# Interface mutations in a minibinder against an HNH domain-containing protein

The target is an HNH domain-containing protein.

Target sequence: MNEKECRERANEREAGYCALCGLYLPLTLHHRKKRSQGGKWDLTNCVMVCGHGTKGCHGWIENNPNAAEDKGFHVRPWQNPAETPLLYQGRQALLTEEGTVEHVS

Starting binder sequence: NLLLELYYMGENIVKNLKKQKRPLSKKIVKAFIQHVKEFMEDMDEKERKIARKLIKSLKKAKTVEDAEKAVEKFGKDAQ

A model of the two together, with the target as the first chain:
């Protein structure tokens, strides 16, 4: 899918609730795997989080790369975002290409 | 593009409020204005003028429709 479609679909999935903290806030799109490292515009890689730059959960992700990786908000170049769990609003989950959130335990 | 990122943020807020039939709250407006101000730190003066217009419109907004019009106007200015 393209950037526009991905932004629309990711926004529909999060519906105004931050993917990390779950608060209803202004959200920005975050690539779990960076585009420079092969990260794609798709629903397994893109998530909506609160904040931007150094602020909110976006800022936390950027300022705490190892902890963010442990929570699945950074994905290594050799990993597949579709197979990498994330701590989605307090619960371990997999993001699907269809735009659903599958909780795991 | 900083203006485009703010446009997406605003557009998404409006879409979510409309779909969820939520009223425009002071909390979400204040939070969005704060983000605009933070983005402005990295803008040139031409971009800051456009962003200030958005802030002014958002401060006056009372309804989701008011916020929608503000974001749409901002998007046209940001082209």
């Amino acid at each position: 899918m393209n950037e526009k479609e991905c932004r629309e679909r990711a926004n529909e999935r999060e519906a105004g609730y931050c993917a990390l903290c779950g608060l209803y806030l202004p959200l920005t799109l975050h690539h779990r795997k960076k585009r420079s490292q092969g990260g794609k515009w798709d629903l397994t890689n893109c998530v909506m989080v609160c904040g931007h730059g150094t602020k909110g959960c976006h800022g936390w992700i950027e300022n705490n790369p190892n902890a963010a990786e442990d929570k699945g908000f950074h994905v290594r170049p050799w990993q597949n975002p579709a197979e990498t769990p994330l701590l989605y609003q307090g619960r371990q989950a997999l993001l699907t290409e269809e735009g659903t959130v599958e909780h795991v335990s | 593009n900083l203006l485009l990122e703010l446009y997406y943020m605003g557009e998404n807020i409006v879409k979510n409020l409309k779909k969820q039939k939520r009223p425009l709250s002071k909390k979400i407006v204040k939070a969005f204005i704060q983000h605009v101000k933070e983005f402005m730190e990295d803008m040139d003066e031409k971009e800051r003028k456009i962003a200030r217009k958005l802030i002014k419109s958002l401060k006056k907004a009372k309804t989701v429709e008011d916020a929608e019009k503000a974001v749409e106007k901002f998007g046209k200015d940001a082209q």

All structures and binding effects described here are computed predictions, and none has been measured.

## 1. E5S/N16D/L17M

All three mutations lie in the binder's first helix. Glu5 forms a salt bridge with target Arg7, Asn16 hydrogen-bonds to target Asn11 and rests against Ala15, and Leu17 contacts target Tyr24.

For this variant, binding to the target probably deteriorates sharply. No reliable bound arrangement emerges, and the starting design remains the incumbent. Removing a charge pair while turning a neutral amide into a carboxylate may be costly, although the effects cannot be separated.

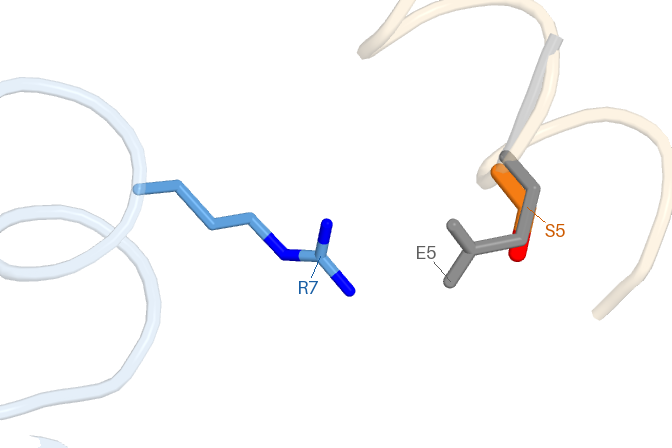
E5S near target Arg7, overlaid on the earlier pose, with the old side chain gray, the new one orange and target residues blue. Dashes in these pictures mark polar contacts in a single prediction; the description keeps to bonds found in a majority of the models.

## 2. N16D/R22V/E38K

N16D recurs alongside mutations at binder Arg22, a loop residue that hydrogen-bonds to target Tyr17 and lies against Tyr24, and at Glu38 in helix 2, which contacts target His52 and Lys55.

The combination likely makes a far looser binder than the incumbent. Its position on the target is uncertain. Valine cannot reproduce arginine's reach or side-chain hydrogen bond, and a lysine near target Lys55 could add repulsion.

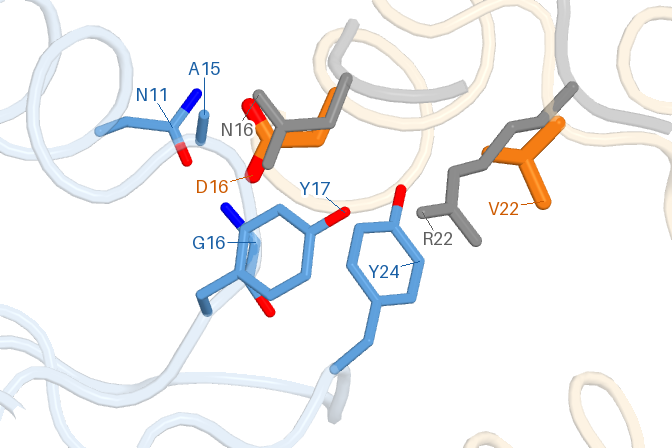
N16D and R22V overlaid on the earlier pose, with target Asn11, Ala15, Tyr17 and Tyr24.

## 3. E5N/Y8I/K15L

In binder helix 1, Glu5 pairs with target Arg7 while Tyr8 leans on the same arginine. Binder Lys15 only grazes target Glu8 and Asn11.

If these mutations were made, binding would probably be severely compromised. The complex cannot be modelled with confidence. A plausible cause is that target Arg7 loses both its countercharge and its aromatic neighbour.

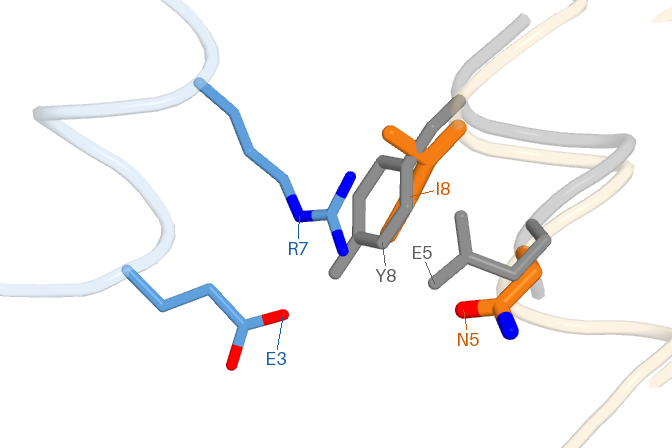
Y8I and E5N overlaid on the earlier pose, with target Glu3 and Arg7.

## 4. Q20L/R22K/H35V

Binder Gln20, late in helix 1, hydrogen-bonds to the target's Ala15 backbone and to Tyr24, against which both it and binder Arg22 pack. His35 in helix 2 contacts target Pro26 and Gly51 and hydrogen-bonds to His52.

With these mutations, the binder is expected to bind less tightly. Lys22 preserves arginine's bond to target Tyr17, and Val35 touches target Pro26 and His52, but Leu20 only brushes target Ala15. Binder positions 17, 20 and 22 all lose contact with target Tyr24, which, together with the missing hydrogen bonds, may explain the decline.

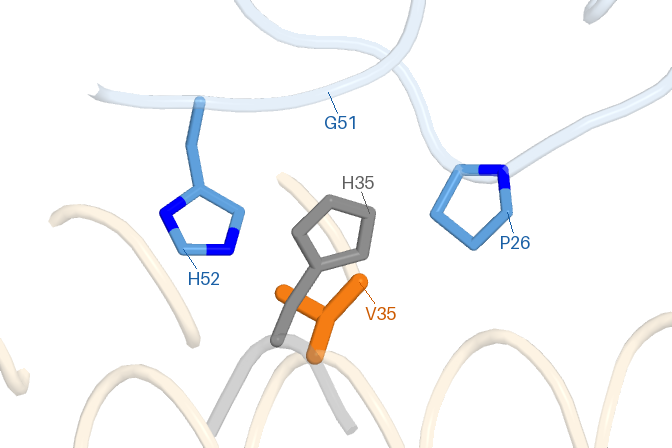
H35V with target Pro26, Gly51 and His52.

## 5. E5W/R22Q/F39H

This variant replaces binder Glu5, the partner of target Arg7; Arg22, which spans target Tyr17 and Tyr24; and Phe39 in helix 2, which sits against target His52.

Interaction with the target is predicted to be strongly disfavoured. No dependable binding mode is found. Tryptophan adds bulk without the charge needed for a salt bridge, and glutamine may be too short to serve both tyrosines.

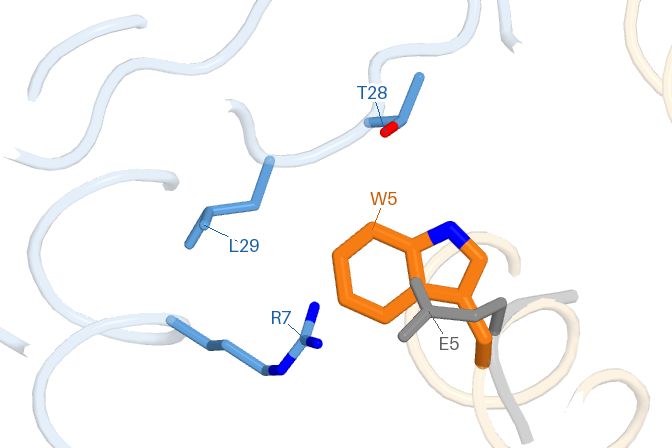
E5W overlaid on the earlier pose, with target Arg7, Thr28 and Leu29.

## 6. E5F/Y8Q/F32Q

Binder Glu5 and Tyr8, both neighbours of target Arg7, change together with Phe32, a helix 2 residue in marginal contact with target Pro26.

Binding probably deteriorates greatly, and the binder has no well-defined placement. An aromatic ring at position 5 does not appear to compensate for the original partners of target Arg7, though a polar residue at position 32 might also disturb the binder's own packing.

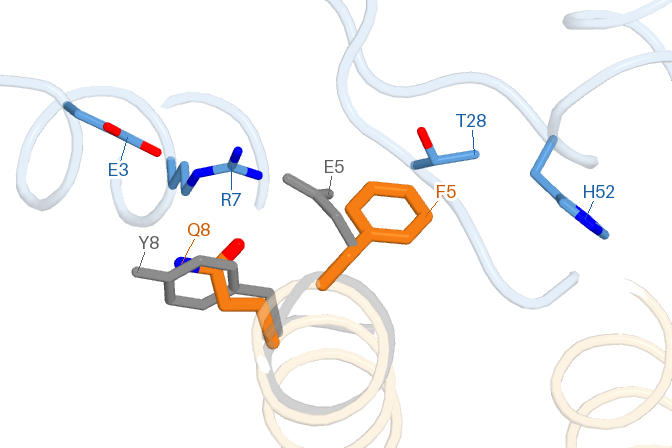
E5F and Y8Q overlaid on the earlier pose, with target Glu3, Arg7, Thr28 and His52.

## 7. Y8V/K15L/A31Q

Ala31 in binder helix 2 presents its methyl group to target Pro26. It is mutated along with Tyr8, which flanks target Arg7, and the peripheral binder residue Lys15.

These changes likely yield a much looser binder than the incumbent, with no trustworthy pose to inspect. Glutamine may crowd the proline, while valine offers less surface than tyrosine and suits a helix poorly. Retaining binder Glu5 is not enough here.

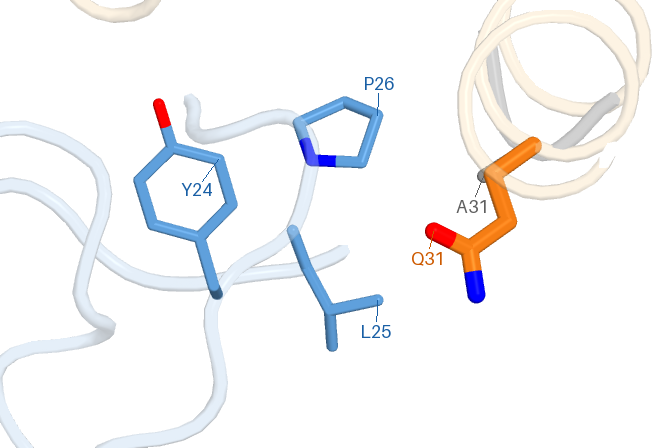
A31Q overlaid on the earlier pose, with target Tyr24, Leu25 and Pro26.

## 8. K15Y/N16S/H35M

Binder Lys15 skims target Glu8 and Asn11, Asn16 hydrogen-bonds to target Asn11, and His35 engages target Pro26, Gly51 and His52.

If all three were replaced in this way, binding would probably be badly compromised. Tyr15 packs against target Glu8 and Asn11, and contacts appear elsewhere with target Glu12, Met48 and His52. However, Ser16 scarcely reaches the target, Met35 retains only target Gly51, and the salt bridge to target Arg7 disappears. Target Tyr24 also loses its packing with binder Leu17 and its bond to Gln20. The new contacts seem a poor exchange for these.

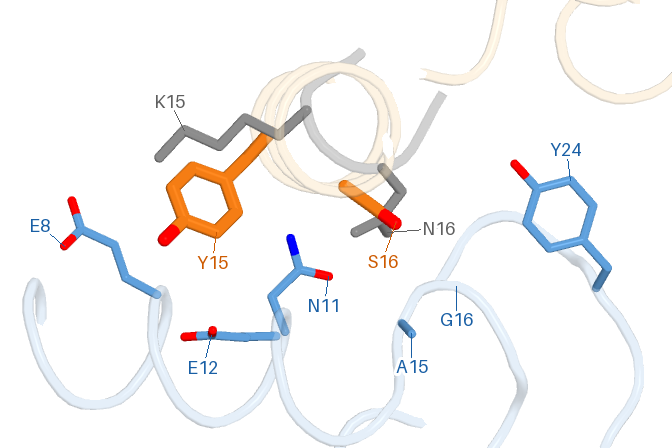
N16S and K15Y with target Glu8, Asn11, Ala15 and Gly16.

## 9. E5R/Y8E/F39L

Both binder residues beside target Arg7, Glu5 and Tyr8, are replaced, as is Phe39, whose ring meets target His52.

This binder is expected to bind far less tightly, and its bound geometry is unresolved. An arginine at position 5 would plausibly repel target Arg7, and placing an acid about a helical turn away does not rescue the combination.

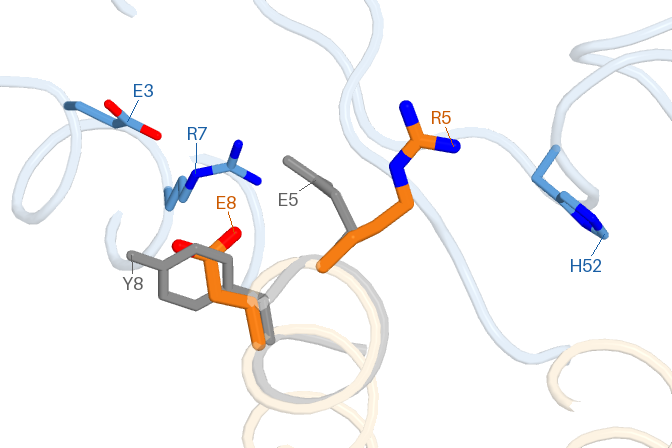
E5R and Y8E overlaid on the earlier pose, with target Glu3, Arg7 and His52.

## 10. V14L/P23K/E38W

Binder Val14 in helix 1 and Pro23 in the loop make no persistent contact with the target. Glu38 lies against target His52 and Lys55.

Under this variant, interaction with the target is predicted to be favoured, and it becomes the incumbent, carrying all three mutations forward. Trp38 packs against target Gly51 and Lys55, and binder His35 gains hydrogen bonds to the backbone of target Pro26 and Gly51. Meanwhile, binder Ile28 loses contact with target Leu25 and Pro26, and Glu5 approaches the like-charged target Glu3. The broad indole may seat helix 2 better on the target loop, though the other two mutations could contribute.

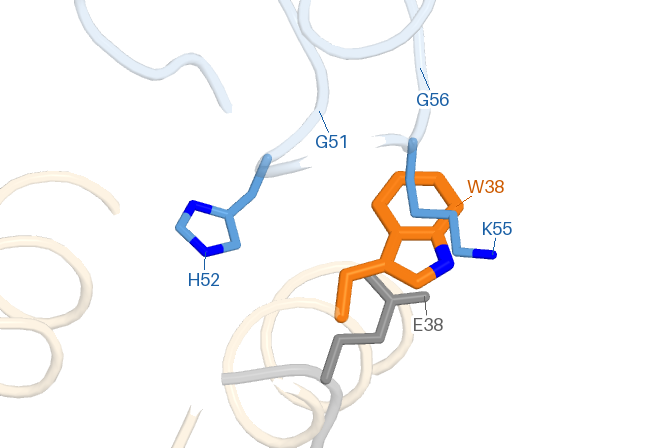
E38W with target Gly51, His52, Lys55 and Gly56.

## 11. E5Q/Q20N/I28V

In the new incumbent, Glu5 pairs with target Arg7 close to Glu3, Gln20 bridges target Ala15 and Tyr24, and Ile28 in helix 2 touches target Tyr24.

For this variant, binding probably deteriorates markedly, and no convincing complex is obtained. Although chemically conservative, the mutations remove a charge and shorten two side chains serving the same tyrosine. Any relief of repulsion from target Glu3 appears insufficient to offset this.

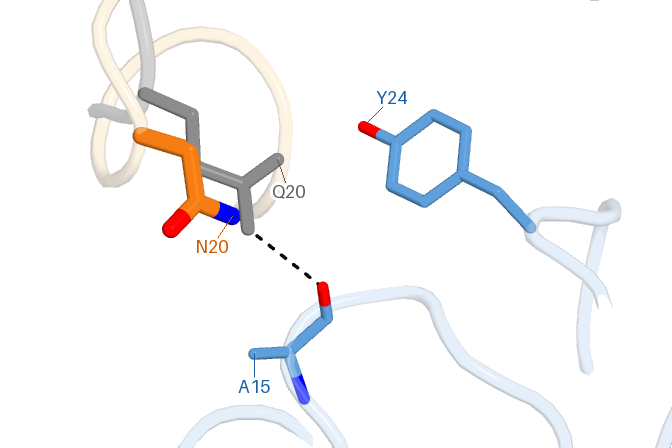
Q20N with target Ala15 and Tyr24.

## 12. I13V/N16Q/R22A

Ile13 in binder helix 1 rests on target Pro26, Asn16 engages target Asn11 and Ala15, and Arg22 reaches target Tyr17 and Tyr24.

The mutations likely make a looser binder than the incumbent. Val13 keeps the proline contact, while Gln16 switches partners, hydrogen-bonding to the backbone of target Gly16 and Leu25 and engaging Tyr24. Ala22 makes no lasting contact, binder Gln20 loses its hydrogen bonds, and Leu17 leaves target Tyr24. The longer amide's new bonds apparently fail to repay the loss of the original network.

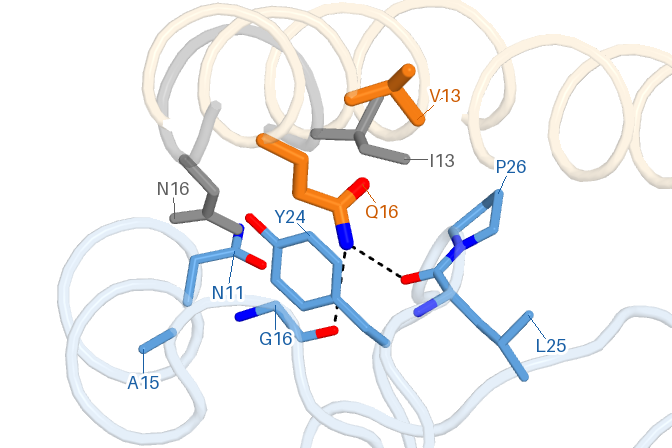
N16Q and I13V with target Asn11, Gly16, Tyr24, Leu25 and Pro26.

## 13. Y8I/N16E/F39S

These mutations span the interface: binder Tyr8 contacts target Arg7, Asn16 contacts target Asn11 and Ala15, and Phe39 now contacts target Thr28 as well as His52.

If they were made, binding would probably be heavily compromised. The modelled binder adopts a different pose, with Glu16 against target Tyr24 and neither Ile8 nor Ser39 steadily engaged. The two aromatic rings may help to hold the original orientation.

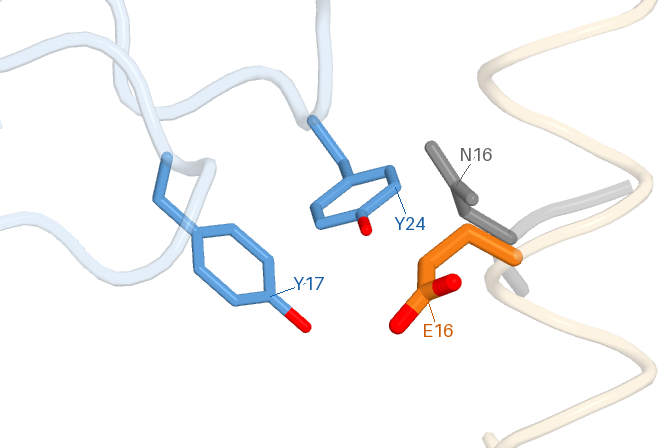
N16E with target Tyr17 and Tyr24, the old binder overlaid on the new pose.

## 14. N12I/R22L/D42L

Three polar binder residues become aliphatic. Asn12 in helix 1 packs against target Asn11, Arg22 hydrogen-bonds to target Tyr17, and Asp42 in helix 2 hydrogen-bonds to target His52.

With these mutations, the binder is expected to bind much less tightly. It cannot be placed reliably, perhaps because hydrocarbon side chains offer no hydrogen bonds to the polar target groups they would cover.

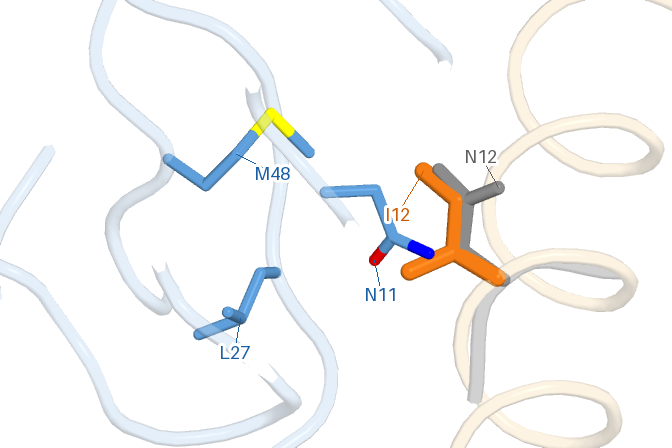
N12I overlaid on the earlier pose, with target Asn11, Leu27 and Met48.

## 15. I28F/L54F/E68K

Binder Ile28 packs only against target Tyr24. Leu54 in helix 3 and Glu68 in helix 4 have no sustained contact with the target.

Interaction is predicted to be favoured under this variant, which becomes the incumbent with all three mutations retained. Phe28 extends across target Tyr24, Leu25 and Pro26, restoring contacts lost in variant 10, while binder Met9 gives up a contact with target Thr28. Fuller coverage of this hydrophobic stretch is the simplest explanation, but indirect effects from positions 54 and 68 cannot be excluded.

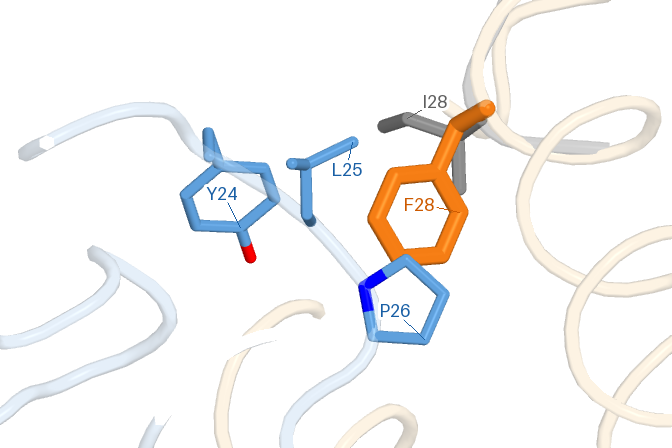
I28F with target Tyr24, Leu25 and Pro26.

## 16. N16L/L17F/R22S

Binder Asn16 and Arg22 hydrogen-bond to target Asn11 and Tyr17, respectively, and binder Leu17 adjoins target Tyr24.

For this variant, binding probably deteriorates steeply. Leu16 and Phe17 both pack against target Tyr24, but Ser22 hardly reaches it, binder Gln20 no longer packs there, and the bonds to target Asn11 and Tyr17 are gone. Hydrophobic bulk seems unable to replace these interactions, even with a new salt bridge between binder Lys15 and target Glu8.

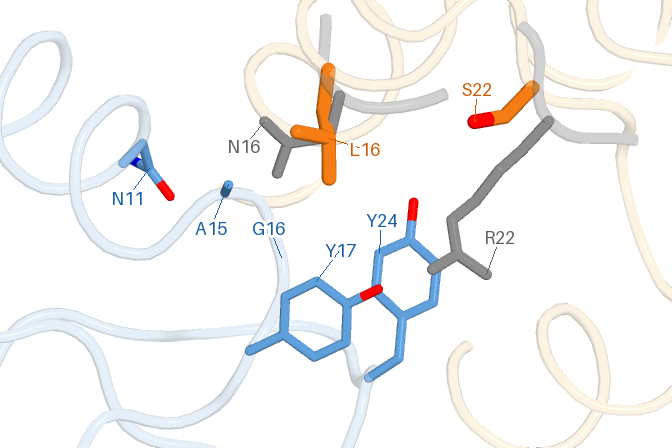
N16L and R22S with target Asn11, Ala15, Tyr17 and Tyr24.

## 17. Q20H/F32M/H35N

Binder Gln20 hydrogen-bonds to target Ala15 and Tyr24, Phe32 lightly touches target Pro26, and His35 bonds to the backbone of target Pro26 and Gly51.

Relative to the incumbent, the result is likely a looser binder. His20 simply rests on target Ala15 and Asn35 on target Pro26, while Met32 remains marginal. Both polar replacements can form hydrogen bonds in principle, yet neither does with the target here, suggesting that length and geometry matter as well as polarity.

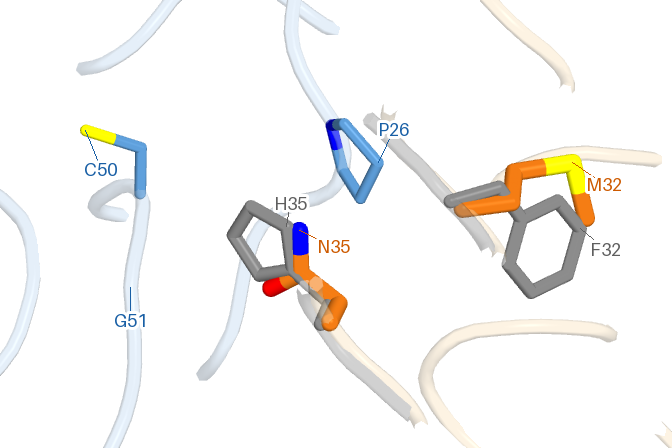
H35N and F32M with target Pro26, Cys50 and Gly51.

## 18. Y8T/R22E/F39Y

Binder Tyr8 borders target Arg7, Arg22 meets target Tyr17 and Tyr24, and Phe39 covers target Thr28 and His52.

If these mutations were made, binding would probably be greatly compromised. None of the new residues holds a steady contact. The losses extend to the salt bridge with target Arg7, the packing of binder Met9 on target Pro26, and the bond from binder Gln20 to target Ala15. This suggests a general loosening that cannot be assigned to one mutation.

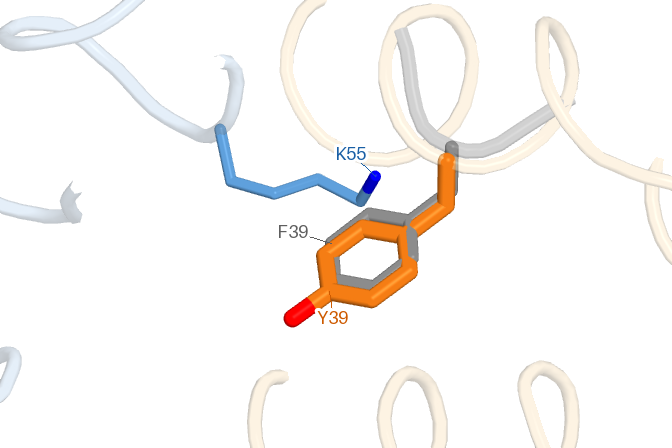
F39Y with target Lys55, the old binder overlaid on the new pose.

## The resulting design and the target's preferences

The best design is variant 15, which carries V14L/P23K/I28F/E38W/L54F/E68K. It is predicted to bind far better than the starting design, and its interface is modelled with confidence.

Final binder sequence: NLLLELYYMGENILKNLKKQKRKLSKKFVKAFIQHVKWFMEDMDEKERKIARKFIKSLKKAKTVEDAKKAVEKFGKDAQ

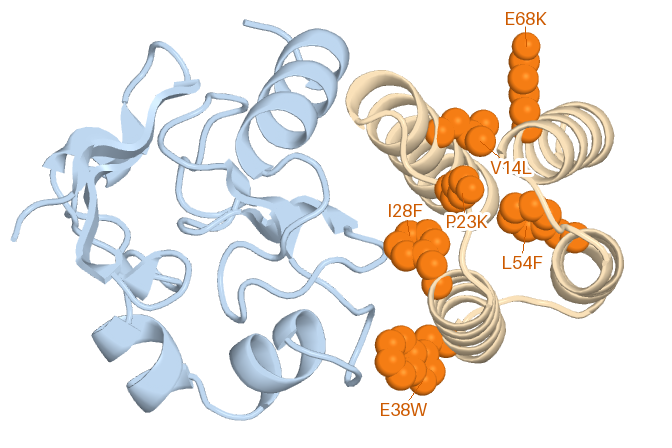
The whole final complex, with the target pale blue, the binder pale orange and side chains that differ from the start as orange spheres.

The predictions favour a binder that covers the target's Tyr24–Pro26 loop with nonpolar side chains, here Met9, Ile13, Leu17, Phe28 and the small Ala31. They also favour aromatic residues further along helix 2, with Trp38 against target Gly51 and Lys55 and Phe39 against target Thr28 and His52. Both predicted gains place a larger aromatic residue at an existing packing position while leaving the hydrogen-bonding residues in place.

Around this packing, the preferred chemistry is specific. Target Arg7 is best served by an acid at binder position 5 and tyrosine at 8. The binder's Asn16 supplies a short amide for target Asn11, Gln20 a longer one for target Ala15 and Tyr24, and Arg22 a long donor for target Tyr17. Binder His35 bonds to the target backbone, and Asp42 to target His52.

The predictions argue against removing the charge at position 5, replacing the rings at 8 and 39, or exchanging the polar residues for hydrophobic ones or even close analogues. Because every variant combines three mutations, these preferences are inferred from recurring patterns, and no single position's contribution is isolated.